Biochemist: The target is a DUF5071 domain-containing protein from Bacillales: MIKKMDRAQVLPLLPSLLEWIQDMNWPVARGVLELLLTFPEEIVPHVQNVLTLSDDDSWKYFILNHLVNYLPLESRMQFKEYLTRVAEAPTESELYEELNEIAKEILDTI

The starting antibody Fv is: VH: QVQLQQPGSELVRPGASVKLSCKASGYSLKYRFIHWVKQRPGQGLEWIGNIFASDGDTNYNEKFKRKATLTVDTSSNTAYMELSSLTSEDSAVYFCTVGLRAYWGQGTSVTVSS VL: DVVMTQTPLSLPVSLGDQASISCRSSQSLQSPIGPILLHWYLQKPGQSPKLLIYKVSNRASGVPDRFSGSGSGTDFTLKISRVEAEDLGVYFCSQTDWDSATFGGGTKLEIK

The two are predicted to dock like this:
Amino acid sequence: MIKKMDRAQVLPLLPSLLEWIQDMNWPVARGVLELLLTFPEEIVPHVQNVLTLSDDDSWKYFILNHLVNYLPLESRMQFKEYLTRVAEAPTESELYEELNEIAKEILDTI
Amino acid sequence: QVQLQQPGSELVRPGASVKLSCKASGYSLKYRFIHWVKQRPGQGLEWIGNIFASDGDTNYNEKFKRKATLTVDTSSNTAYMELSSLTSEDSAVYFCTVGLRAYWGQGTSVTVSS
Amino acid sequence: DVVMTQTPLSLPVSLGDQASISCRSSQSLQSPIGPILLHWYLQKPGQSPKLLIYKVSNRASGVPDRFSGSGSGTDFTLKISRVEAEDLGVYFCSQTDWDSATFGGGTKLEIK
């Protein structure tokens, strides 16, 4: 259904879609993730907002692993400062959720 | 470090069921996929299916849809696979893995013996 | 479903040799967006698989640089530049798309 929307219709929805997938069942969340990946430049500032503003590190792991990890190189590079901080100086929560490990993994591909 | 703990072996009778456990320590399974993999002695690896721990949504290899049932208990941070109607073809080592990447359990050796 | 075909089934080598293992998929693993989720593992007798290479060409933590991966489309290769005794075992490739996965049949690397 969402895949049939015009790109101009989807663009203003990107931050809402990113927020909504947190509460979606996996089959629906997968479809939305696939759609978000077709906006690899436009999604970057919204993902940056999630990574900086959210206090749910388990969710941040999901976003890094299932979205950032799948973005093209030029998009992944825009997370380098954040990923470097998490890999080198993680908080206790980030260590527990293994954000430092996924950050290293993504950094290895940049 | 994530550790996935599985019991070492199970001896079961034909026609019975067995429920295998995979207990995660070192982080929460929330928003993670747990996969199960079968390996008969001297044979390759077969993907059985996975489960998304947050909502219990499952995907199965068609070959195993009528054999395996995957569940997860988020309160104990433990994934489970139940194998039903056991035959000698089910004698194998069964691994759990988070994400099919670096974190694998040691496997449970299931022996179906009359 | 995607079928993964691995060759050779058995690869006898001398220490110090280069080894090359092929993995071919029944359909292209190329995605217009995102990486190719093709991974390589080494399994030693009595152990679980150990990740060597993820997403075609990226070495996992602690994996020596004598291991390298390459490929695209349907054809993927794992190379070991100089085989050491610790490299013995069965090598597997896998592909995944989040909701499914398949493994290659395995390649046994053995020293003559």
């Amino acid at each position: 259904m969402i895949k049939k929307m015009d790109r101009a219709q989807v663009l203003p929805l990107l931050p809402s879609l990113l927020e909504w997938i947190q509460d979606m069942n996996w089959p629906v969340a997968r479809g939305v993730l696939e759609l978000l990946l077709t906006f690899p430049e436009e999604i970057v500032p919204h993902v940056q907002n999630v990574l900086t503003l959210s206090d749910d590190d388990s969710w941040k792991y999901f976003i890094l692993n299932h979205l950032v990890n799948y973005l093209p190189l030029e998009s992944r590079m825009q997370f380098k400062e954040y990923l470097t901080r998490v890999a080198e100086a993680p908080t206790e929560s980030e260590l527990y959720e293994e954000l430092n490990e996924i950050a290293k993994e993504i950094l290895d591909t940049i | 470090q994530v550790q996935l703990q599985q019991p070492g072996s199970e001896l079961v009778r034909p026609g019975a069921s067995v429920k295998l456990s995979c207990k995660a320590s070192g982080y929460s399974l929330k928003y993670r996929f747990i996969h199960w993999v079968k390996q008969r002695p001297g044979q390759g690896l077969e993907w059985i299916g996975n489960i998304f721990a947050s909502d219990g949504d499952t995907n199965y290899n068609e070959k195993f849809k009528r054999k395996a049932t995957l569940t997860v208990d988020t309160s104990s941070n433990t994934a489970y696979m139940e194998l039903s109607s056991l035959t000698s073809e089910d004698s194998a080592v069964y691994f759990c893995t988070v994400g099919l990447r670096a974190y694998w359990g040691q496997g449970t050796s299931v022996t179906v013996s009359s | 479903d995607v079928v993964m075909t691995q060759t050779p089934l058995s690869l006898p080598v001398s220490l110090g040799d280069q080894a090359s293992i092929s993995c071919r998929s029944s359909q292209s693993l190329q995605s217009p967006i995102g990486p190719i989720l093709l991974h390589w593992y080494l399994q030693k007798p009595g152990q679980s698989p150990k990740l060597l290479i993820y997403k075609v060409s990226n070495r996992a933590s602690g994996v020596p640089d004598r291991f390298s991966g390459s490929g695209s489309g349907t054809d993927f290769t794992l190379k070991i530049s100089r085989v050491e005794a610790e490299d013995l075992g069965v090598y597997f490739c896998s592909q995944t798309d989040w909701d499914s996965a398949t493994f290659g049949g395995g390649t046994k690397l053995e020293i003559k």

Where do they meet?

Structural biologist: On a mostly helical face, where Trp26, Trp59, Phe62 and Tyr70 lie between basic Arg30 and the acidic Glu97, Glu98 and Glu105. All structures and binding outcomes here are computed, not measured. Numbering is sequential along each chain, with H: for heavy, L: for light and no prefix for the target. The starting Fv is our template until a mutant outranks it.

Biochemist: Is binding impaired by changing H:tyrosine 31 to histidine?

Structural biologist: Yes, severely, in the prediction. H:Tyr31, in CDR-H1, rests against Ser58, Trp59 and Phe62. The mutant has no reliable docking, perhaps because the smaller, more polar ring covers that patch poorly.

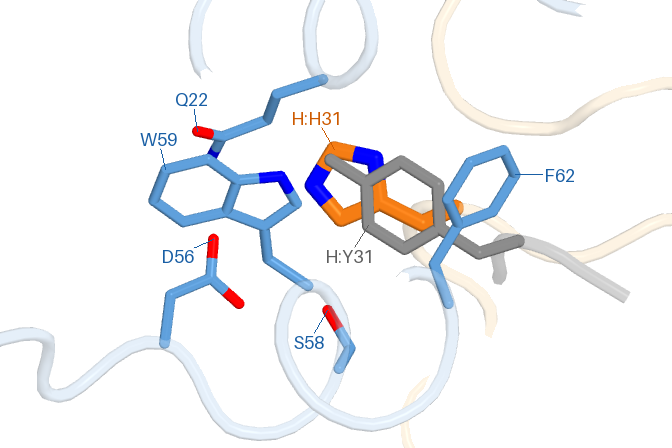
H:tyrosine 31 to histidine near Ser58, Trp59 and Phe62, with the old side chain gray, the new one orange and target residues blue. Only one of the repeated predictions is pictured each time, with dashes for its possible hydrogen bonds; the description keeps to bonds found in a majority of the models.

Biochemist: Would the Fv bind better or worse after L:asparagine 58 to aspartate?

Structural biologist: Much worse, as modelled. L:Asn58 in CDR-L2 only grazes Asp108 and Thr109, yet the mutant finds no convincing fit. A negative charge beside Asp108 is plausibly repelled.

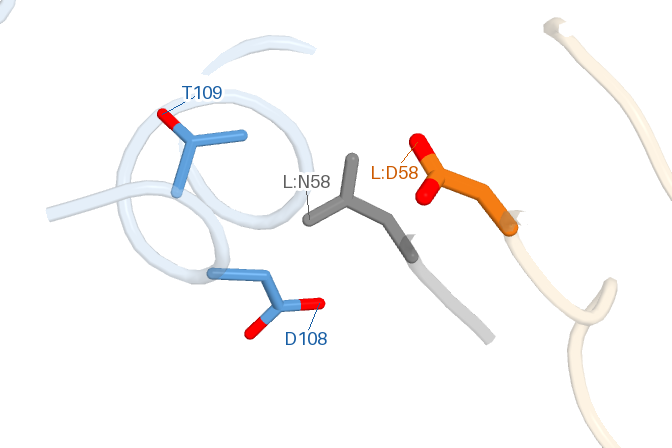
L:asparagine 58 to aspartate, beside Asp108 and Thr109.

Biochemist: Does H:tyrosine 31 to arginine, with H:arginine 32 to tyrosine, reduce affinity?

Structural biologist: Yes, predicted affinity falls sharply, and the placement becomes uncertain. H:Arg32 normally lies against Tyr61 and holds Glu97 by a salt bridge and a backbone hydrogen bond. The swap probably mismatches both the aromatic patch and the acid, though their shares are inseparable.

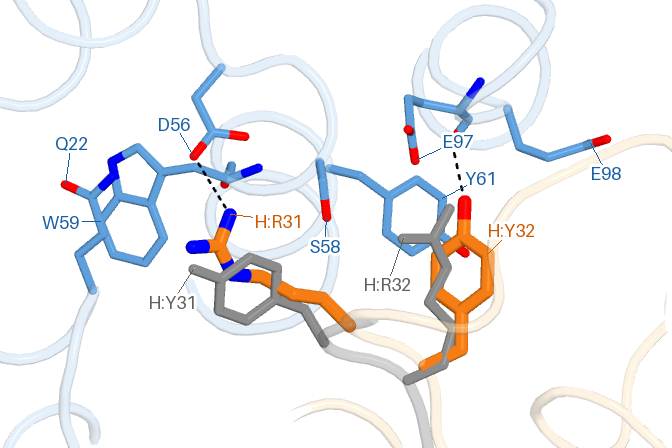
H:tyrosine 31 to arginine and H:arginine 32 to tyrosine, near Trp59, Tyr61 and Glu97.

Biochemist: Could H:tyrosine 31 to aspartate weaken the interaction?

Structural biologist: Yes, it is expected to, though less than histidine. Aspartate hydrogen-bonds to Ser58 and still meets Phe62, but loses Trp59. The new bond apparently cannot replace the ring's broad contact.

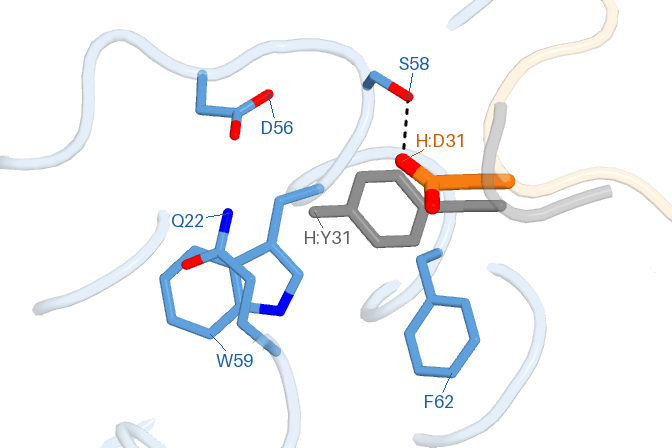
H:tyrosine 31 to aspartate, near Ser58, Trp59 and Phe62.

Biochemist: Is the H:phenylalanine 33 to valine mutant a stronger binder?

Structural biologist: No, it is predicted to be far weaker, with no dependable binding mode. H:Phe33 touches both Trp26 and His66, and valine is probably too short to span them.

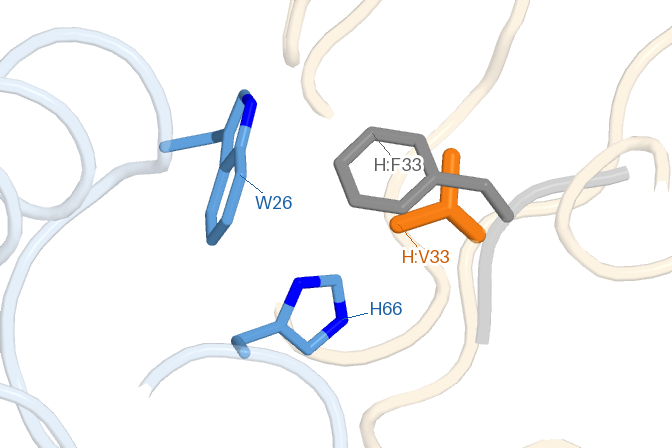
H:phenylalanine 33 to valine, with Trp26 and His66.

Biochemist: Does L:proline 35 to tyrosine, with L:asparagine 58 to threonine, undermine what the template does well?

Structural biologist: No, it keeps pace in the model. L:Tyr35 leans on Tyr70 as the proline does, and L:Thr58 settles against Asp108 without adding charge. Some contacts appear elsewhere, but bring no clear gain, so neither change is kept.

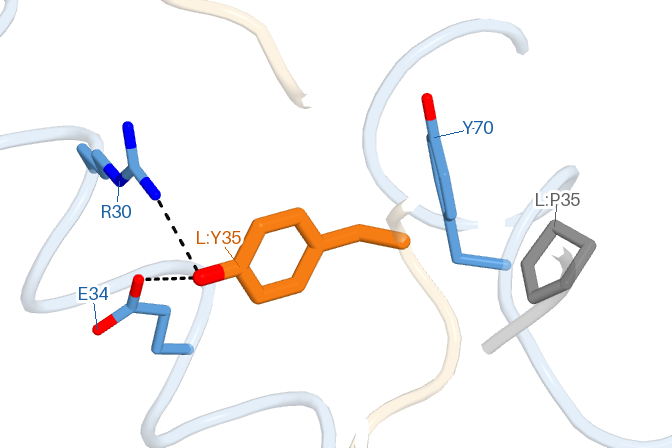
L:proline 35 to tyrosine near Glu34 and Tyr70, with the old binder laid onto the new pose.

Biochemist: Is binding impaired by H:phenylalanine 52 to leucine plus H:arginine 101 to alanine?

Structural biologist: Yes, the model shows heavy impairment and no trustworthy docking. H:Phe52 nestles against Trp26 and Phe62, while H:Arg101 forms a salt bridge with Glu105. Losing either the ring or the charge could be responsible.

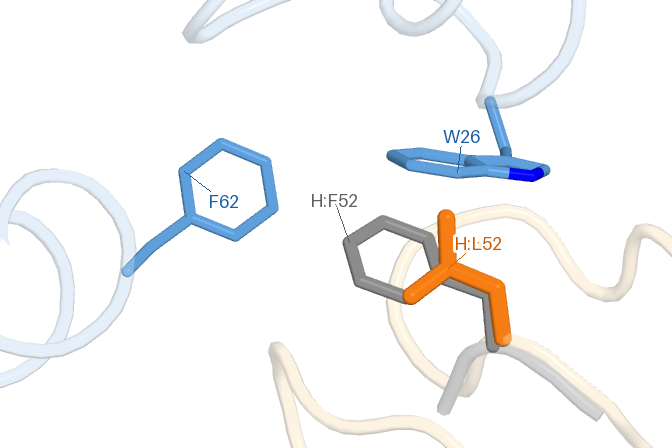
H:phenylalanine 52 to leucine near Trp26 and Phe62, with the mutant laid onto the earlier design's pose.

Biochemist: Would binding be better or worse after L:aspartate 99 to glutamine?

Structural biologist: Far worse, by prediction. This CDR-L3 aspartate hydrogen-bonds to Trp26 and forms a salt bridge with Arg30, lying close against both. Glutamine is longer and neutral, and the lost charge pairing may be why no clear fit emerges.

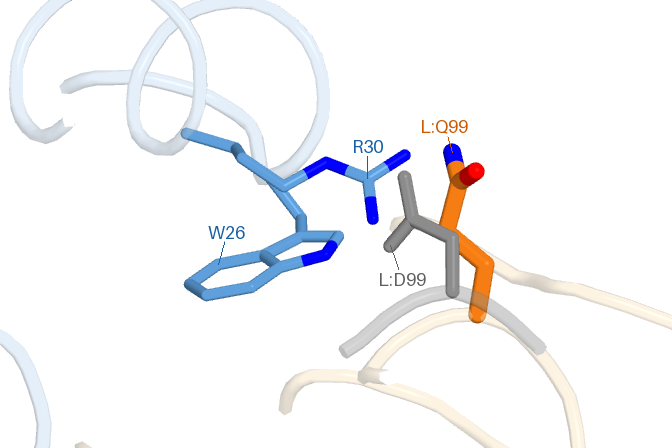
L:aspartate 99 to glutamine, with Trp26 and Arg30.

Biochemist: Does H:tyrosine 27 to arginine, with H:tyrosine 31 to histidine, reduce affinity?

Structural biologist: Yes, computed affinity drops steeply, without a credible complex. H:Tyr27 lies against Glu98, which arginine might complement. But the histidine alone is already very damaging, so we learn little about position 27.

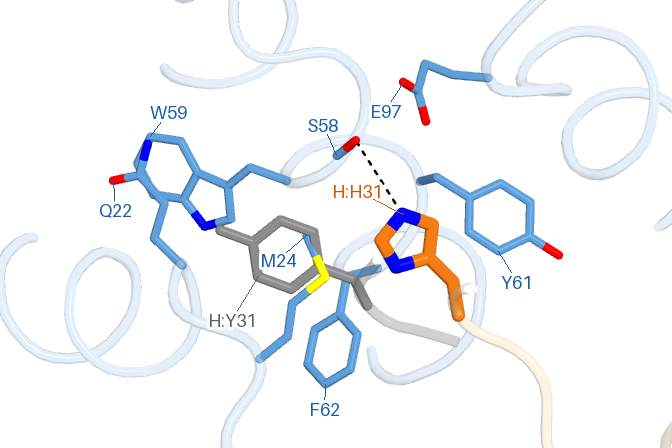
H:tyrosine 31 to histidine in the double mutant, near Ser58, Trp59 and Phe62.

Biochemist: Could H:asparagine 59 to methionine weaken the interaction?

Structural biologist: Unlikely; it is predicted to stay similar. H:Asn59 only brushes Trp26, and methionine makes no lasting contact, so the position seems peripheral. The template stands.

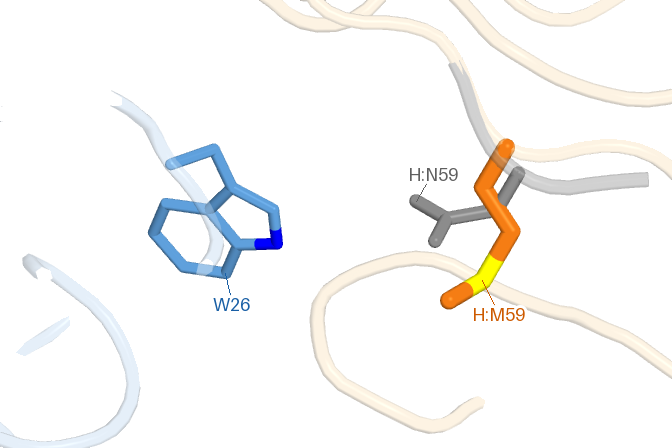
H:asparagine 59 to methionine, near Trp26.

Biochemist: Is the L:tryptophan 98 to leucine mutant a stronger binder?

Structural biologist: No, much weaker in the model, which cannot place it reliably. L:Trp98 sits among Trp26, Arg30, Leu33, His66 and Tyr70, and hydrogen-bonds to Tyr70. Leucine presumably underfills that space, and its side chain cannot hydrogen-bond.

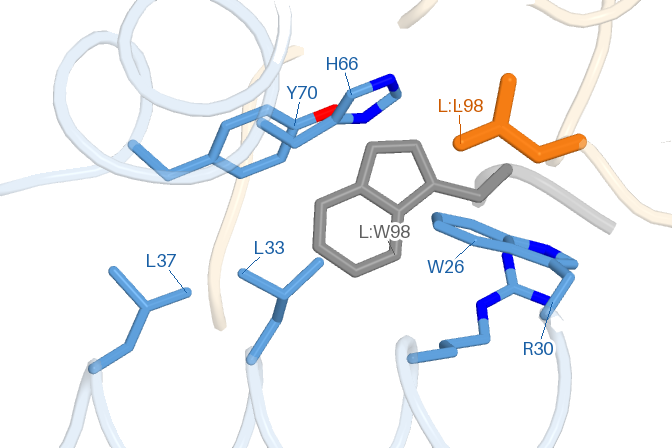
L:tryptophan 98 to leucine, among Trp26, Arg30, Leu33, His66 and Tyr70.

Biochemist: Does H:tyrosine 31 to phenylalanine, with L:glycine 34 to aspartate, undermine the template?

Structural biologist: Yes, predicted binding suffers badly, and the docking is unresolved. Phenylalanine keeps the ring facing Trp59 and Phe62 but drops the hydroxyl. L:Gly34 just skims Tyr70, and aspartate there might crowd or strain CDR-L1. This pair cannot show that the hydroxyl matters.

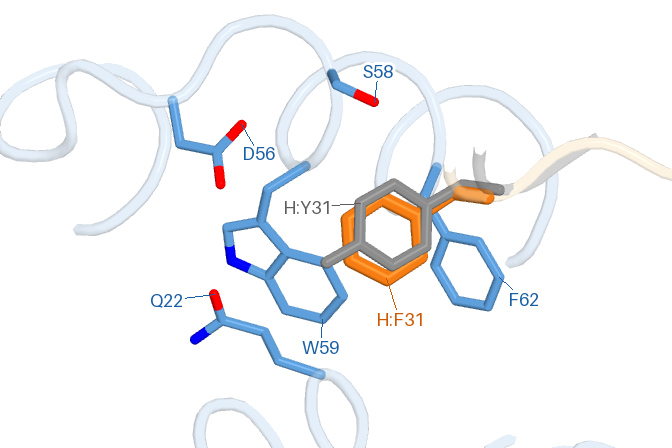
H:tyrosine 31 to phenylalanine, near Ser58, Trp59 and Phe62.

Biochemist: Is binding impaired by H:aspartate 55 to threonine?

Structural biologist: Yes, it is predicted to be impaired. H:Asp55 hydrogen-bonds to the backbone of Trp26, whereas threonine simply rests against Asn25. H:Asp57 picks up a bond to that backbone and H:Arg32 a salt bridge with Glu98, but these apparently do not compensate.

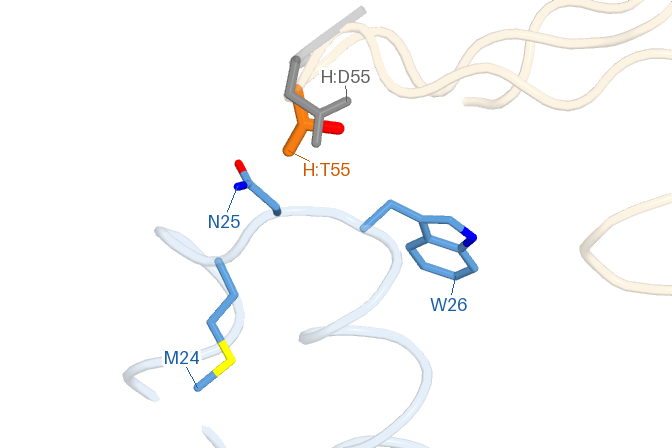
H:aspartate 55 to threonine, beside Asn25 and Trp26.

Biochemist: Would binding be better or worse after H:tyrosine 27 to alanine plus L:leucine 37 to glutamine?

Structural biologist: Better, the model says, and this becomes the template. H:Ala27 gives up the contact with Glu98 and only grazes Tyr96, while L:Gln37 stays against Tyr70. L:Tyr54 gains a hydrogen bond to Asp108, but that also appears in mutants that do not improve. The contacts leave the gain unexplained, and neither change can take sole credit.

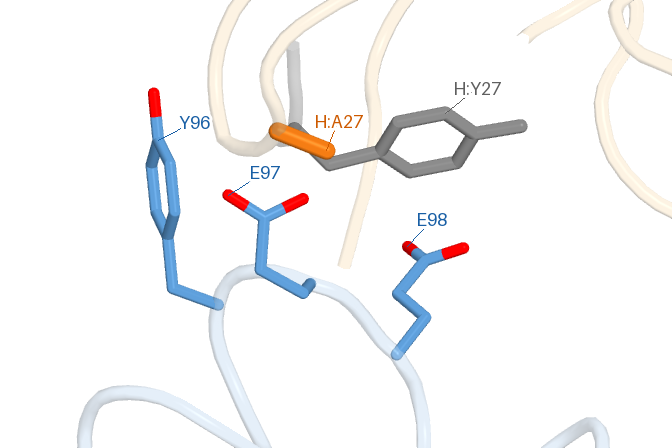
H:tyrosine 27 to alanine, near Tyr96 and Glu98.

Biochemist: Does H:tyrosine 31 to histidine, with L:tyrosine 54 to asparagine, reduce affinity on this template?

Structural biologist: No, predicted affinity holds steady. H:His31 touches and hydrogen-bonds to Ser58 but loses Gln22, Trp59 and Phe62. L:Asn54 gives up the tyrosine's hold on Glu105 and Asp108. So the histidine is bearable in this setting, though the template stays as it is.

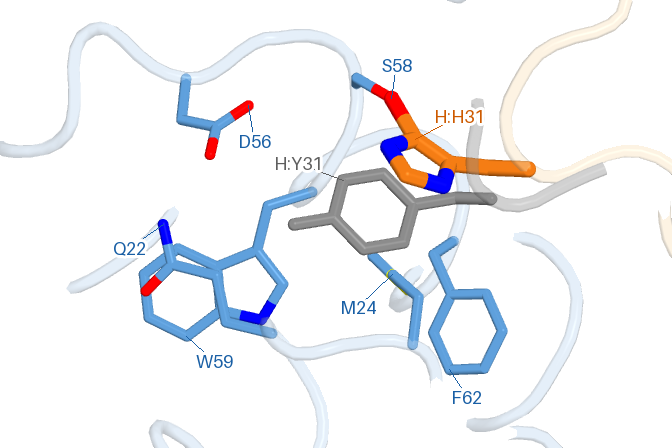
H:tyrosine 31 to histidine on the updated template, near Gln22, Ser58, Trp59 and Phe62.

Biochemist: Could L:tyrosine 54 to asparagine alone weaken the interaction?

Structural biologist: Unlikely; it is predicted to strengthen it, giving a new template. This framework tyrosine presses against Glu105 and Asp108 and hydrogen-bonds to Asp108, while asparagine only skims Glu105 and Thr109. Meanwhile H:Arg32 gains a salt bridge with Glu98, and H:Arg101 a hydrogen bond to Asn65. Less bulk may let the Fv settle better. The comparison also suggests that H:His31 still carries a cost, cancelling this gain in the previous mutant.

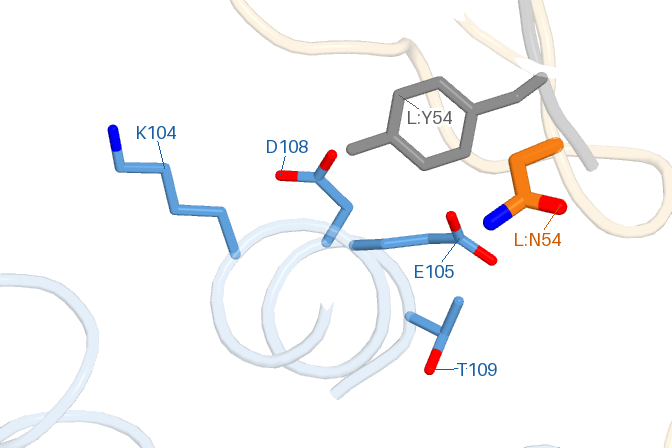
L:tyrosine 54 to asparagine, near Glu105, Asp108 and Thr109.

Biochemist: Is the mutant with H:glycine 99 to aspartate and H:alanine 102 to proline a stronger binder?

Structural biologist: Yes, stronger by prediction, and the template takes both changes. In CDR-H3, H:Asp99 hydrogen-bonds to Asn65, where glycine has no stable contact. Position 102 stays off the target, though proline may stiffen the loop. L:Ser61 gains a backbone hydrogen bond to Asp108, while H:Arg32 loses its bridge to Glu98. Either change, or both, could account for the improvement.

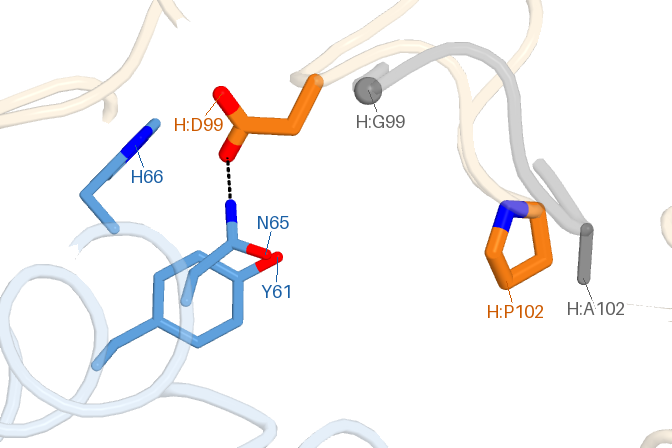
H:glycine 99 to aspartate and H:alanine 102 to proline, near Tyr61, Asn65 and His66.

Biochemist: Does H:aspartate 57 to histidine undermine the template?

Structural biologist: No, predicted binding stays level. Both side chains lie against Trp26 and Pro27, so the negative charge seems dispensable here. The template keeps its aspartate.

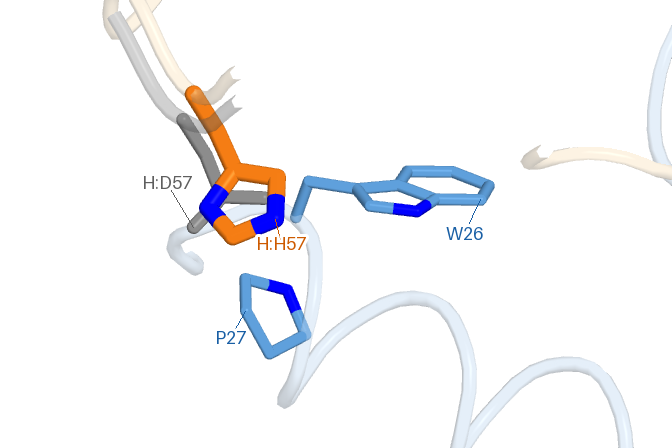
H:aspartate 57 to histidine, against Trp26 and Pro27.

Biochemist: Which design comes out best overall?

Structural biologist: The template carrying H:Ala27, H:Asp99, H:Pro102, L:Gln37 and L:Asn54. It is predicted to bind far better than the start, with a confidently modelled interface: VH: QVQLQQPGSELVRPGASVKLSCKASGASLKYRFIHWVKQRPGQGLEWIGNIFASDGDTNYNEKFKRKATLTVDTSSNTAYMELSSLTSEDSAVYFCTVDLRPYWGQGTSVTVSS VL: DVVMTQTPLSLPVSLGDQASISCRSSQSLQSPIGPIQLHWYLQKPGQSPKLLINKVSNRASGVPDRFSGSGSGTDFTLKISRVEAEDLGVYFCSQTDWDSATFGGGTKLEIK

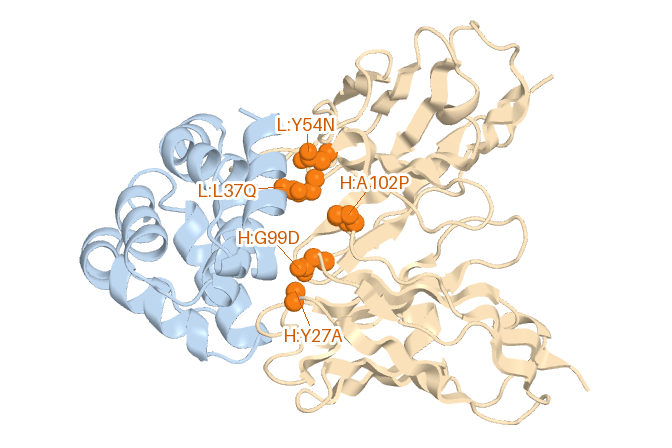
The final complex, with the target pale blue, the binder pale orange and side chains that differ from the start as orange spheres.

Biochemist: So what does this target want from a binder?

Structural biologist: The predictions favor large aromatics across its ring-rich face: L:Trp98 between Trp26 and Tyr70, H:Phe33 against Trp26 and His66, and H:Tyr31 over Trp59 and Phe62. H:Phe52 probably belongs with them, though it is changed only in a pair.

Around these, they favor matched polar partners: L:Asp99 for Arg30 and H:Asp55 for the Trp26 backbone. H:Arg32 facing Glu97, H:Arg101 facing Glu105 and H:Asp99 facing Asn65 also look worth keeping, on evidence from paired changes. Small, neutral L:Asn54 is preferred to tyrosine, and the H:Ala27 and L:Gln37 pair is favored together. H:Asp57 and H:Asn59 have some room to vary.

The predictions argue against shrinking the central aromatics, neutralizing the partner of Arg30, or putting an acid at L:Asn58, next to Asp108.